# Mutating a minibinder against 6-phosphogluconolactonase

The target is 6-phosphogluconolactonase from Neoptera.

Target sequence: MTSKVISVYENTQKLGAELAKNLSELANDVLAEGGNAVFKIGLSGGSVVSLLSEYLAKVETDWPKWRFFFCDERLVEFSDPESTYAQYRDKFINNLPISEDQFIKINPQLSVDEAARDYIQKMSVYFAPYDLPRFDALILGVGPDGHTCSLFPGHKLCEETSVWVAPISDSPKPPPSRITFTFPILNNARYIAFIATGSSKADILKRILKDGEPLPANCVQPVNGSVQWLLDETAAKLLQEETSL

Starting binder: VRRFIIPPDEEFRRKYRYYFRRAREAGDSDDREESLEYLEELVEEVKDRPQLLPYRREALRFIREARRR

Structure prediction before any mutation:
Amino acid sequence: MTSKVISVYENTQKLGAELAKNLSELANDVLAEGGNAVFKIGLSGGSVVSLLSEYLAKVETDWPKWRFFFCDERLVEFSDPESTYAQYRDKFINNLPISEDQFIKINPQLSVDEAARDYIQKMSVYFAPYDLPRFDALILGVGPDGHTCSLFPGHKLCEETSVWVAPISDSPKPPPSRITFTFPILNNARYIAFIATGSSKADILKRILKDGEPLPANCVQPVNGSVQWLLDETAAKLLQEETSL
Amino acid sequence: VRRFIIPPDEEFRRKYRYYFRRAREAGDSDDREESLEYLEELVEEVKDRPQLLPYRREALRFIREARRR
Repeated sequence: MTSKVISVYENTQKLGAELAKNLSELANDVLAEGGNAVFKIGLSGGSVVSLLSEYLAKVETDWPKWRFFFCDERLVEFSDPESTYAQYRDKFINNLPISEDQFIKINPQLSVDEAARDYIQKMSVYFAPYDLPRFDALILGVGPDGHTCSLFPGHKLCEETSVWVAPISDSPKPPPSRITFTFPILNNARYIAFIATGSSKADILKRILKDGEPLPANCVQPVNGSVQWLLDETAAKLLQEETSL
Repeated sequence: VRRFIIPPDEEFRRKYRYYFRRAREAGDSDDREESLEYLEELVEEVKDRPQLLPYRREALRFIREARRR
């Protein structure tokens, strides 16, 4: 069991700069193995898209060796503004020396069940056979209800332990059809960064980090990895300096 | 940047307090039993951690008494 580290930054700029630095250092460590090594990072949508795009552009790393996965994804065409890949494509491709084929993408033409199975197959190319996939980094958000990825409070997928990626067709937040990493995948990662900014996050962060409420984001506990919560001051306003109180 | 660390024992204690309080204050028996089940699972995870065994003993006594009512 590892400790959770909560880092509170003056503003989103300092948060973004440190996140990018952490990721580039982790990538450089992973890529120091040489050979066919790649840095495997799972991405979430939302406000973190712009933050990562701006600040990853400022660090040095072997960009062609990065592989981008989606911790969850909306089953929509890439022309739809709800597509997480489309948001990253539109922000990343012009700012970073990377190409679209470095993203491992959902096939939006499939049913949600088929899309989840297809994504598992695409992922398996990058991980050792016989083992649960272990991502180098996962970048996660938290919703006002405490969900992370598409793992919503009270939903049966929170109990899923037999597959890497699960379909959901009844997401409480639109669009209803998504694929999501499951808790086994989240809890096998080397490094998890939860990003939460703005005063709208203050209530949920108190419920999860101070009160210990068993919401999905509070169930992310890597077996052999680390968890960091990166917050700005307004998101952290209901957390006292000692979160043990 | 300000940093806080939540060690595993402190994370356990926060979840313990949450489940214990929820079970004690539950307004109906289904909510109470749900909280008791979570508390029972939580303290089982720490059965091999000597410093947390007093919490496990307290919880099991509380669960036994709560299920009798």

All structures and binding effects here are model predictions, so experiments might tell a different story.

## 1. What do R3N, P8W and E11S do together?

In the binder's first strand, R3 hydrogen-bonds to target S7 and forms a salt bridge with target E18. In its first helix, P8 rests against target M1, T2 and S3, and E11 pairs with target K4.

Computed binding goes down sharply, and the mutant cannot be placed reliably on the target. Losing two salt bridges may be responsible, as may replacing a compact proline with tryptophan. The starting binder remains the working design.

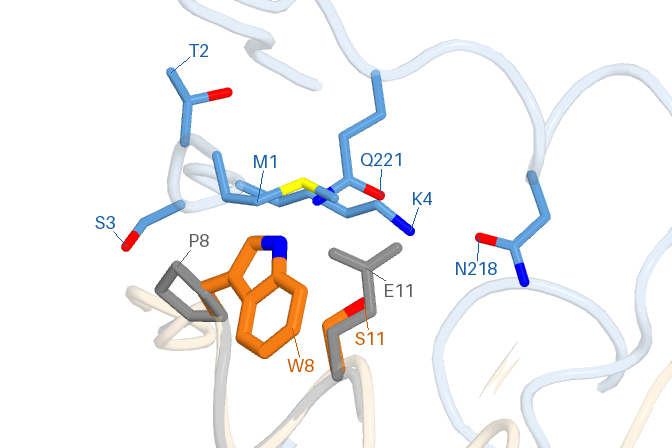
P8W and E11S near target M1 to K4, with old side chains in gray, new ones in orange and target residues in blue. Only one of the repeated predictions is pictured each time, with dashes for its possible hydrogen bonds; the text counts only contacts that most of the models share.

## 2. Does moving a methyl branch with I6L matter?

Binder I6 makes a backbone hydrogen bond with target K4 and leans on the target's own I6.

The mutant comes out ahead in the prediction, and I6L joins the working design. L6 keeps the hydrogen bond but loses the contact with target I6, while binder I5 now meets target V5. Leucine branches farther from the backbone, which may let the strand settle differently.

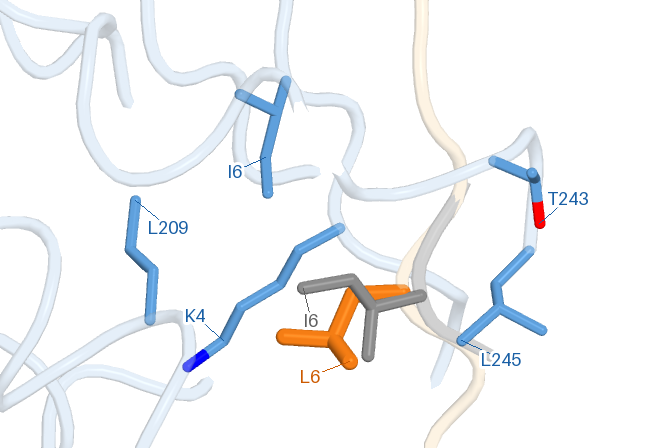
I6L beside target K4, I6 and L209.

## 3. How do F4I, I5N and E11H fare?

Binder F4 pairs its backbone with target I6 and touches target V8. Next door, I5 contacts target V5, while E11 holds the salt bridge to target K4.

Predicted affinity is far lower, with no dependable binding position. The mutations remove an aromatic ring, a nonpolar side chain and a negative charge, and any of these losses could matter.

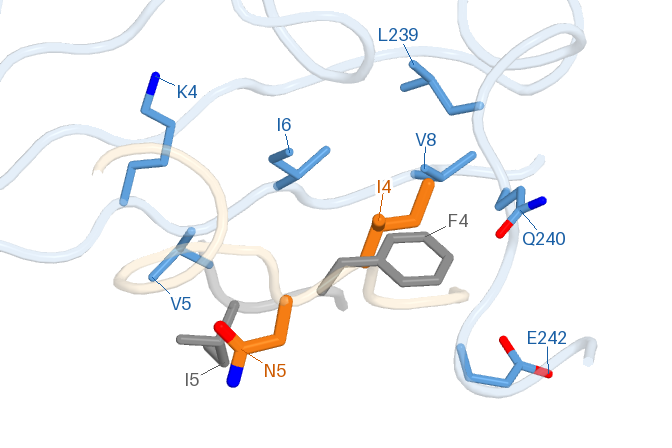
F4I and I5N near target V5, I6 and V8.

## 4. What happens with R14V alone?

From the binder's first helix, R14 hydrogen-bonds to the backbone of target L209.

This mutation is expected to hurt badly, and the binder's placement becomes uncertain. Valine's short side chain cannot donate a hydrogen bond, so it probably removes an anchor. It is also less comfortable in a helix than arginine.

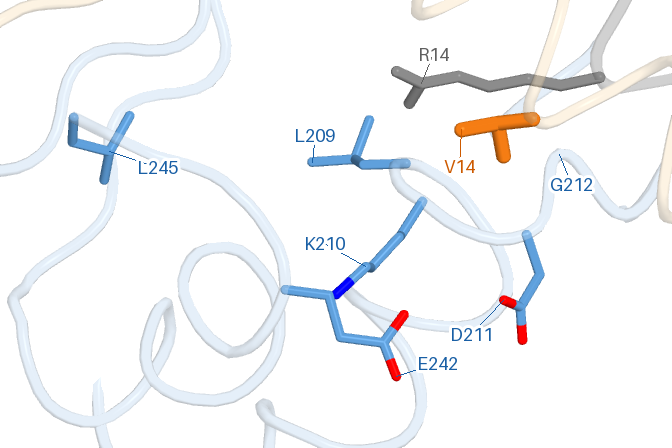
R14V beside target L209 to G212.

## 5. What comes of L6W, E11Q and Y18M?

Binder L6 bonds to the backbone of target K4, whose charge E11 complements. Farther along the first helix, Y18 lies against the target loop of G212, E213 and P214.

The mutant underperforms heavily in silico, and no clear complex emerges. Tryptophan may crowd the strand, glutamine lacks the charge and methionine lacks the flat ring, but their effects cannot be separated.

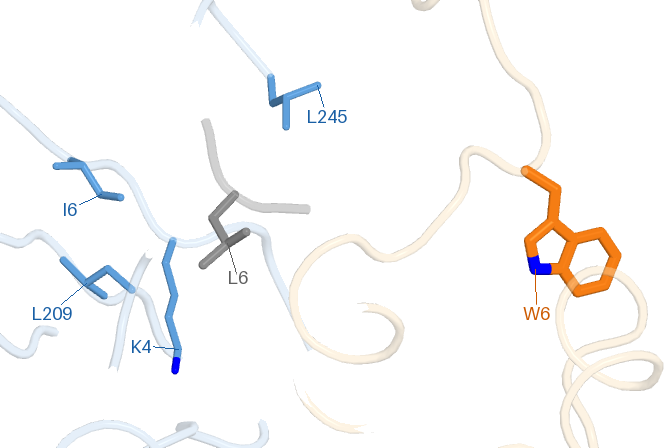
L6W overlaid on the working design's pose, near target K4, I6 and L209.

## 6. What does a charge do in L6E?

Binder L6 has one steady contact, its backbone hydrogen bond with target K4.

Computed binding drops steeply, leaving the docking unresolved. Glutamate could make the same backbone bond, so the side chain is the likely cause. Near target I6 and L209, a carboxylate may have to shed water with little in return.

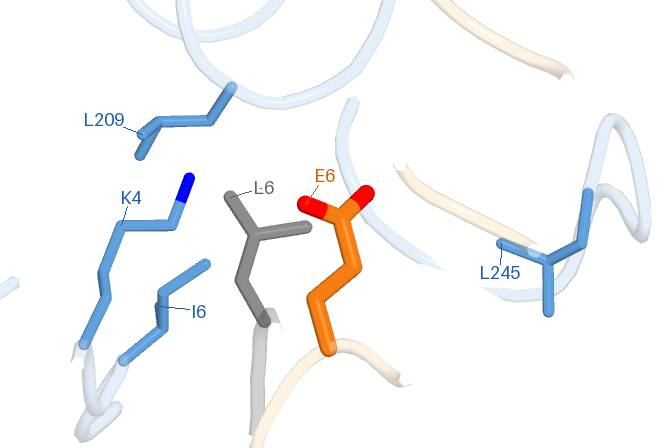
L6E among target K4, I6, L209 and L245.

## 7. Where do V1T, R2H and F4N lead?

At the binder's tip, V1 touches target S7 and Y9. R2 pairs with the backbone of target V8 and contacts target Q240, while F4 pairs with target I6 and touches V8.

This mutant comes out far behind in the prediction and has no trustworthy pose. Asparagine is polar and a poor strand former, so F4N might loosen the pairing, though the other mutations could contribute.

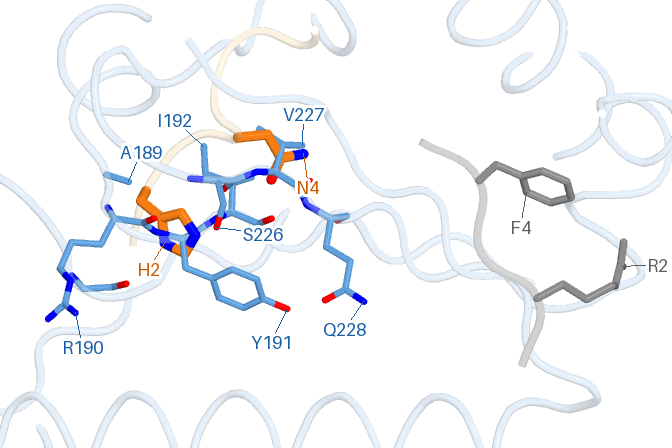
F4N and R2H overlaid on the working design's pose, with target A189 to I192 and S226 to Q228.

## 8. How does the binder respond to F4M, L6T and E11Q?

Binder F4 and L6 make backbone bonds to target I6 and K4, respectively. F4 also meets target V8, and E11 forms the salt bridge to K4.

Predicted affinity is much lower, and the interface is left undefined. Threonine generally suits strands, so reduced nonpolar surface and the missing charge seem likelier causes than backbone preference.

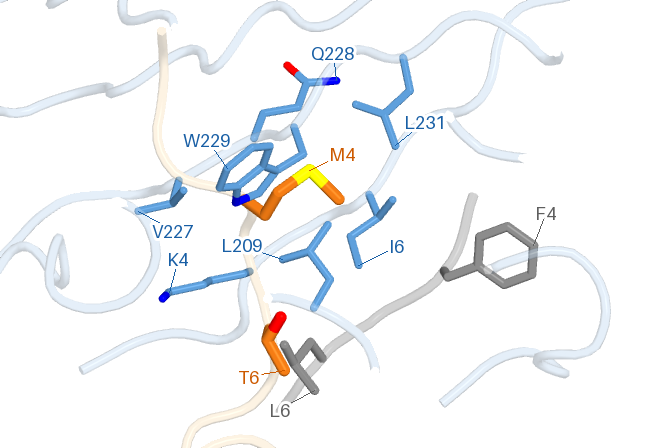
F4M and L6T overlaid on the working design's pose, with target K4, I6, L209 and W229.

## 9. What is the effect of R3N, Y18W and Y38M?

Binder R3 forms a salt bridge with target E18, and binder Y18 covers target G212 to P214. Y38, in the binder's second helix, has no lasting target contact.

The mutant outperforms the working design in silico, and all three mutations carry forward. N3 gives up the salt bridge but touches target V5 and hydrogen-bonds to target S7. W18 covers the same loop residues, and M38 still has no steady partner. The gain may come from the new strand contacts or the broader ring. R3N also now looks a less likely culprit in mutant 1.

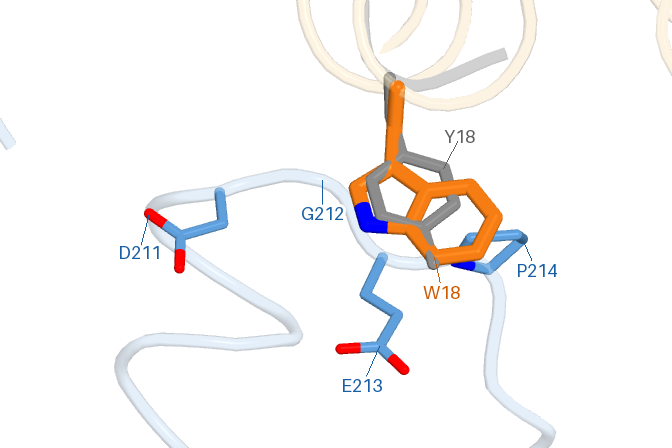
Y18W against target D211 to P214.

## 10. How does a shorter acid behave in L6D?

In the updated working design, L6 still shares a backbone hydrogen bond with target K4.

Computed binding goes down by a wide margin, and the binder finds no convincing position. As with glutamate, the charge probably suits these partly nonpolar surroundings poorly. Aspartate also tends to disfavor strands.

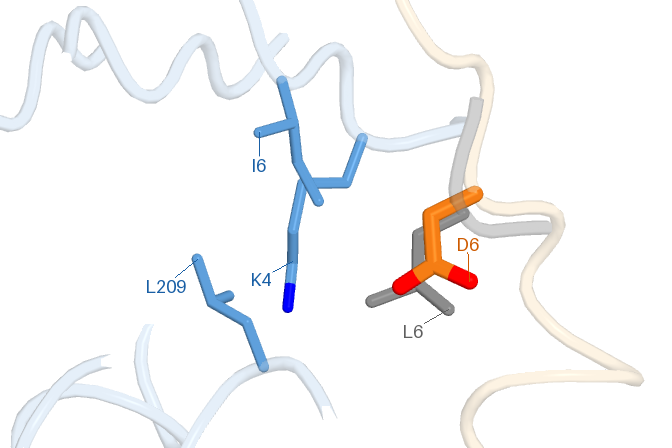
L6D near target K4, I6 and L209.

## 11. What if F4Y accompanies the charge reversals E11R and K15E?

Binder F4 pairs with target I6 and contacts target V8 and L245, while E11 bridges to target K4. Binder K15 touches target G212 and hydrogen-bonds to the backbone of target N218.

The combination is expected to hurt greatly, and its contacts cannot be read reliably. R11 could repel target K4, and a charged E15 cannot donate lysine's hydrogen bond. The effect of tyrosine's added hydroxyl remains unknown.

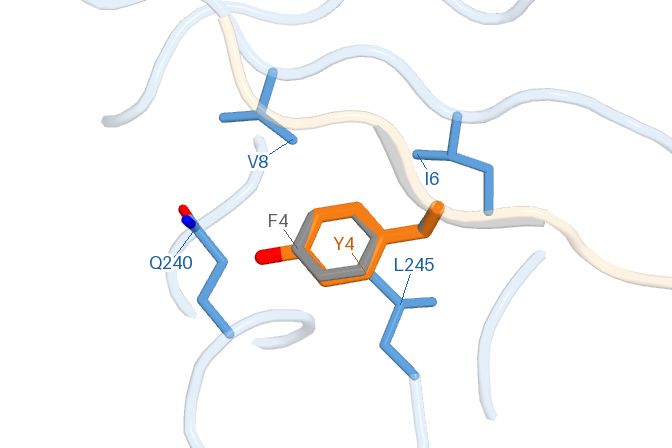
F4Y beside target I6, V8, Q240 and L245.

## 12. What do the nonpolar choices L6M, P8L and E11L bring?

Binder L6 and E11 hold target K4 by its backbone and side chain, respectively. Between them, P8 sits against target M1 to S3.

The mutant lands well behind in the prediction, without a settled binding mode. Leucine cannot replace the salt bridge, and losing proline may reshape the start of the helix.

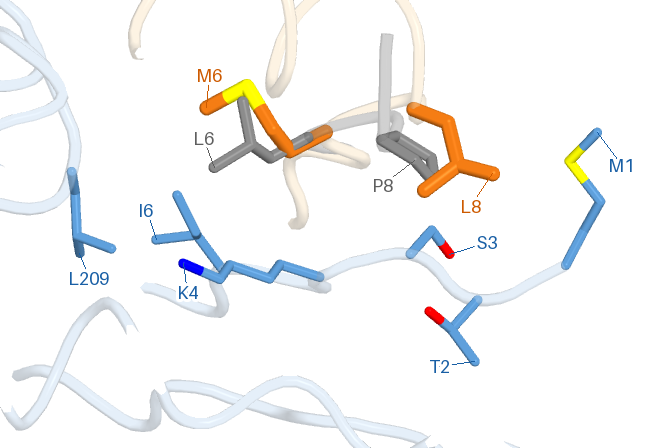
L6M and P8L near target M1 to K4 and I6.

## 13. How do I5G, L6A and R14E play out?

Binder I5 touches target V5, and L6 pairs with target K4. R14 now hydrogen-bonds to the backbones of both target L209 and L245.

Predicted affinity is drastically lower, and no reliable arrangement appears. Losing arginine's hydrogen bonds could be enough, as R14V suggests, though trimming two strand residues may add to the damage.

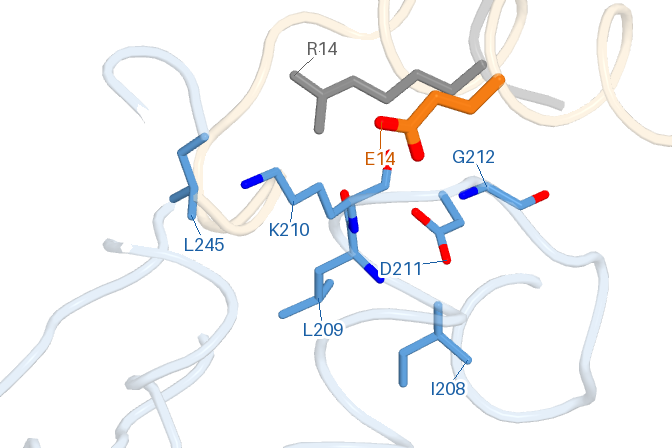
R14E overlaid on the working design's pose, near target L209 and L245.

## 14. What follows from R2K, E11R and R14M?

Binder R2 pairs with the backbone of target V8, E11 bridges to target K4, and R14 reaches target L209 and L245.

In silico, this mutant underperforms severely, and where it would sit is unclear. Lysine can keep a backbone bond, so suspicion falls mainly on the reversed charge at position 11 and on methionine, whose side chain cannot donate hydrogen bonds.

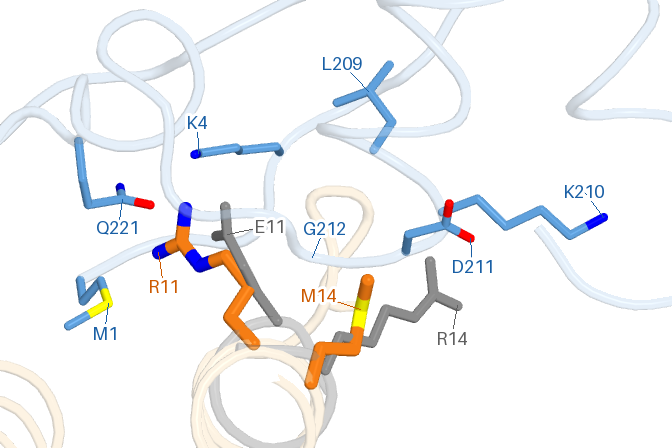
R14M and E11R overlaid on the working design's pose, near target K4 and L209.

## 15. Does V1T make a difference on its own?

Binder V1 rests against target S7 and Y9. Threonine has a similar shape, with a hydroxyl in place of one methyl.

Computed binding goes down, though less than in mutant 7, so valine stays. T1 keeps the contact with target Y9 but loses S7, and binder N3 no longer touches target V5. The more polar tip may shift how the strand lies.

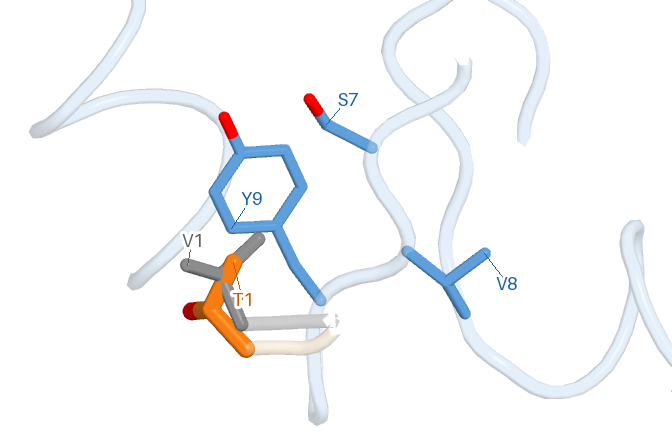
V1T beside target S7, V8 and Y9.

## 16. What changes with I5T, P7T and Y19L?

Binder I5 contacts target V5, and P7, in the loop after the strand, only grazes target S3. In the first helix, Y19 leans on target P214.

Predicted affinity is far higher, and all three mutations are kept. T5 merely brushes target S3 and K4, T7 grazes S3, and L19 retains P214. Elsewhere, binder W18 extends to target D211 and binder M38 reaches target P214. The smaller leucine may let the helices close around this loop, although either threonine could contribute.

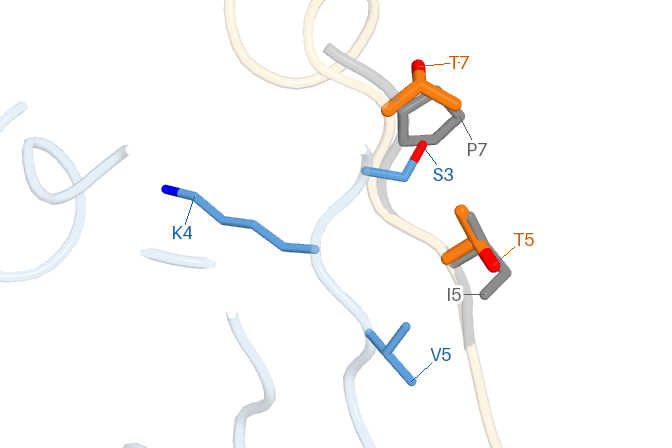
I5T and P7T near target S3, K4 and V5.

## What does this target want from a binder?

The best design is mutant 16, which carries R3N, I5T, I6L, P7T, Y18W, Y19L and Y38M and comes out far ahead of the start in the prediction.

Final binder: VRNFTLTPDEEFRRKYRWLFRRAREAGDSDDREESLEMLEELVEEVKDRPQLLPYRREALRFIREARRR

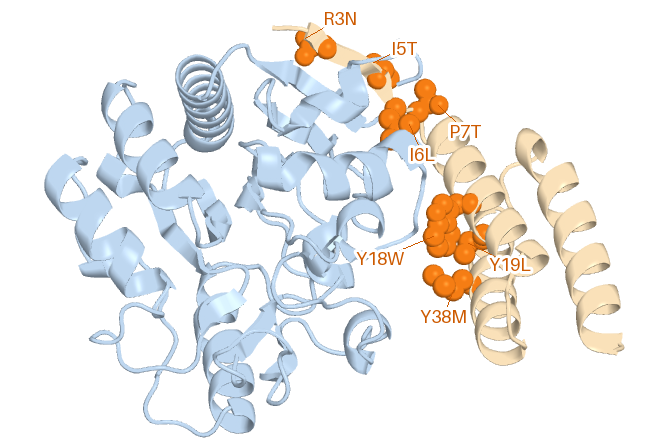
The final complex, with the target in pale blue, the binder in pale orange and side chains that differ from the start as orange spheres.

The predictions favor a binder that grips two patches. At the first, binder positions 2, 4 and 6 pair their backbones with target V8, I6 and K4, while N3 hydrogen-bonds to target S7. Single mutations support leucine over isoleucine at position 6 and valine over threonine at position 1. The binder's aromatic F4, compact P8 and acidic E11 also look worth keeping: computed binding falls sharply in every mutant that replaces them, though always alongside other mutations.

At the second patch, binder R14 and K15 offer long hydrogen-bond donors to the backbones of target L209 and N218. A broad aromatic ring at position 18 covers target D211 to P214, and nonpolar side chains at 19 and 38 gather around P214. Those three choices are supported only in combinations.

The clearest things to avoid, by these predictions, are an acid at binder position 6 and the loss of arginine at 14, followed by giving up the negative charge that faces target K4.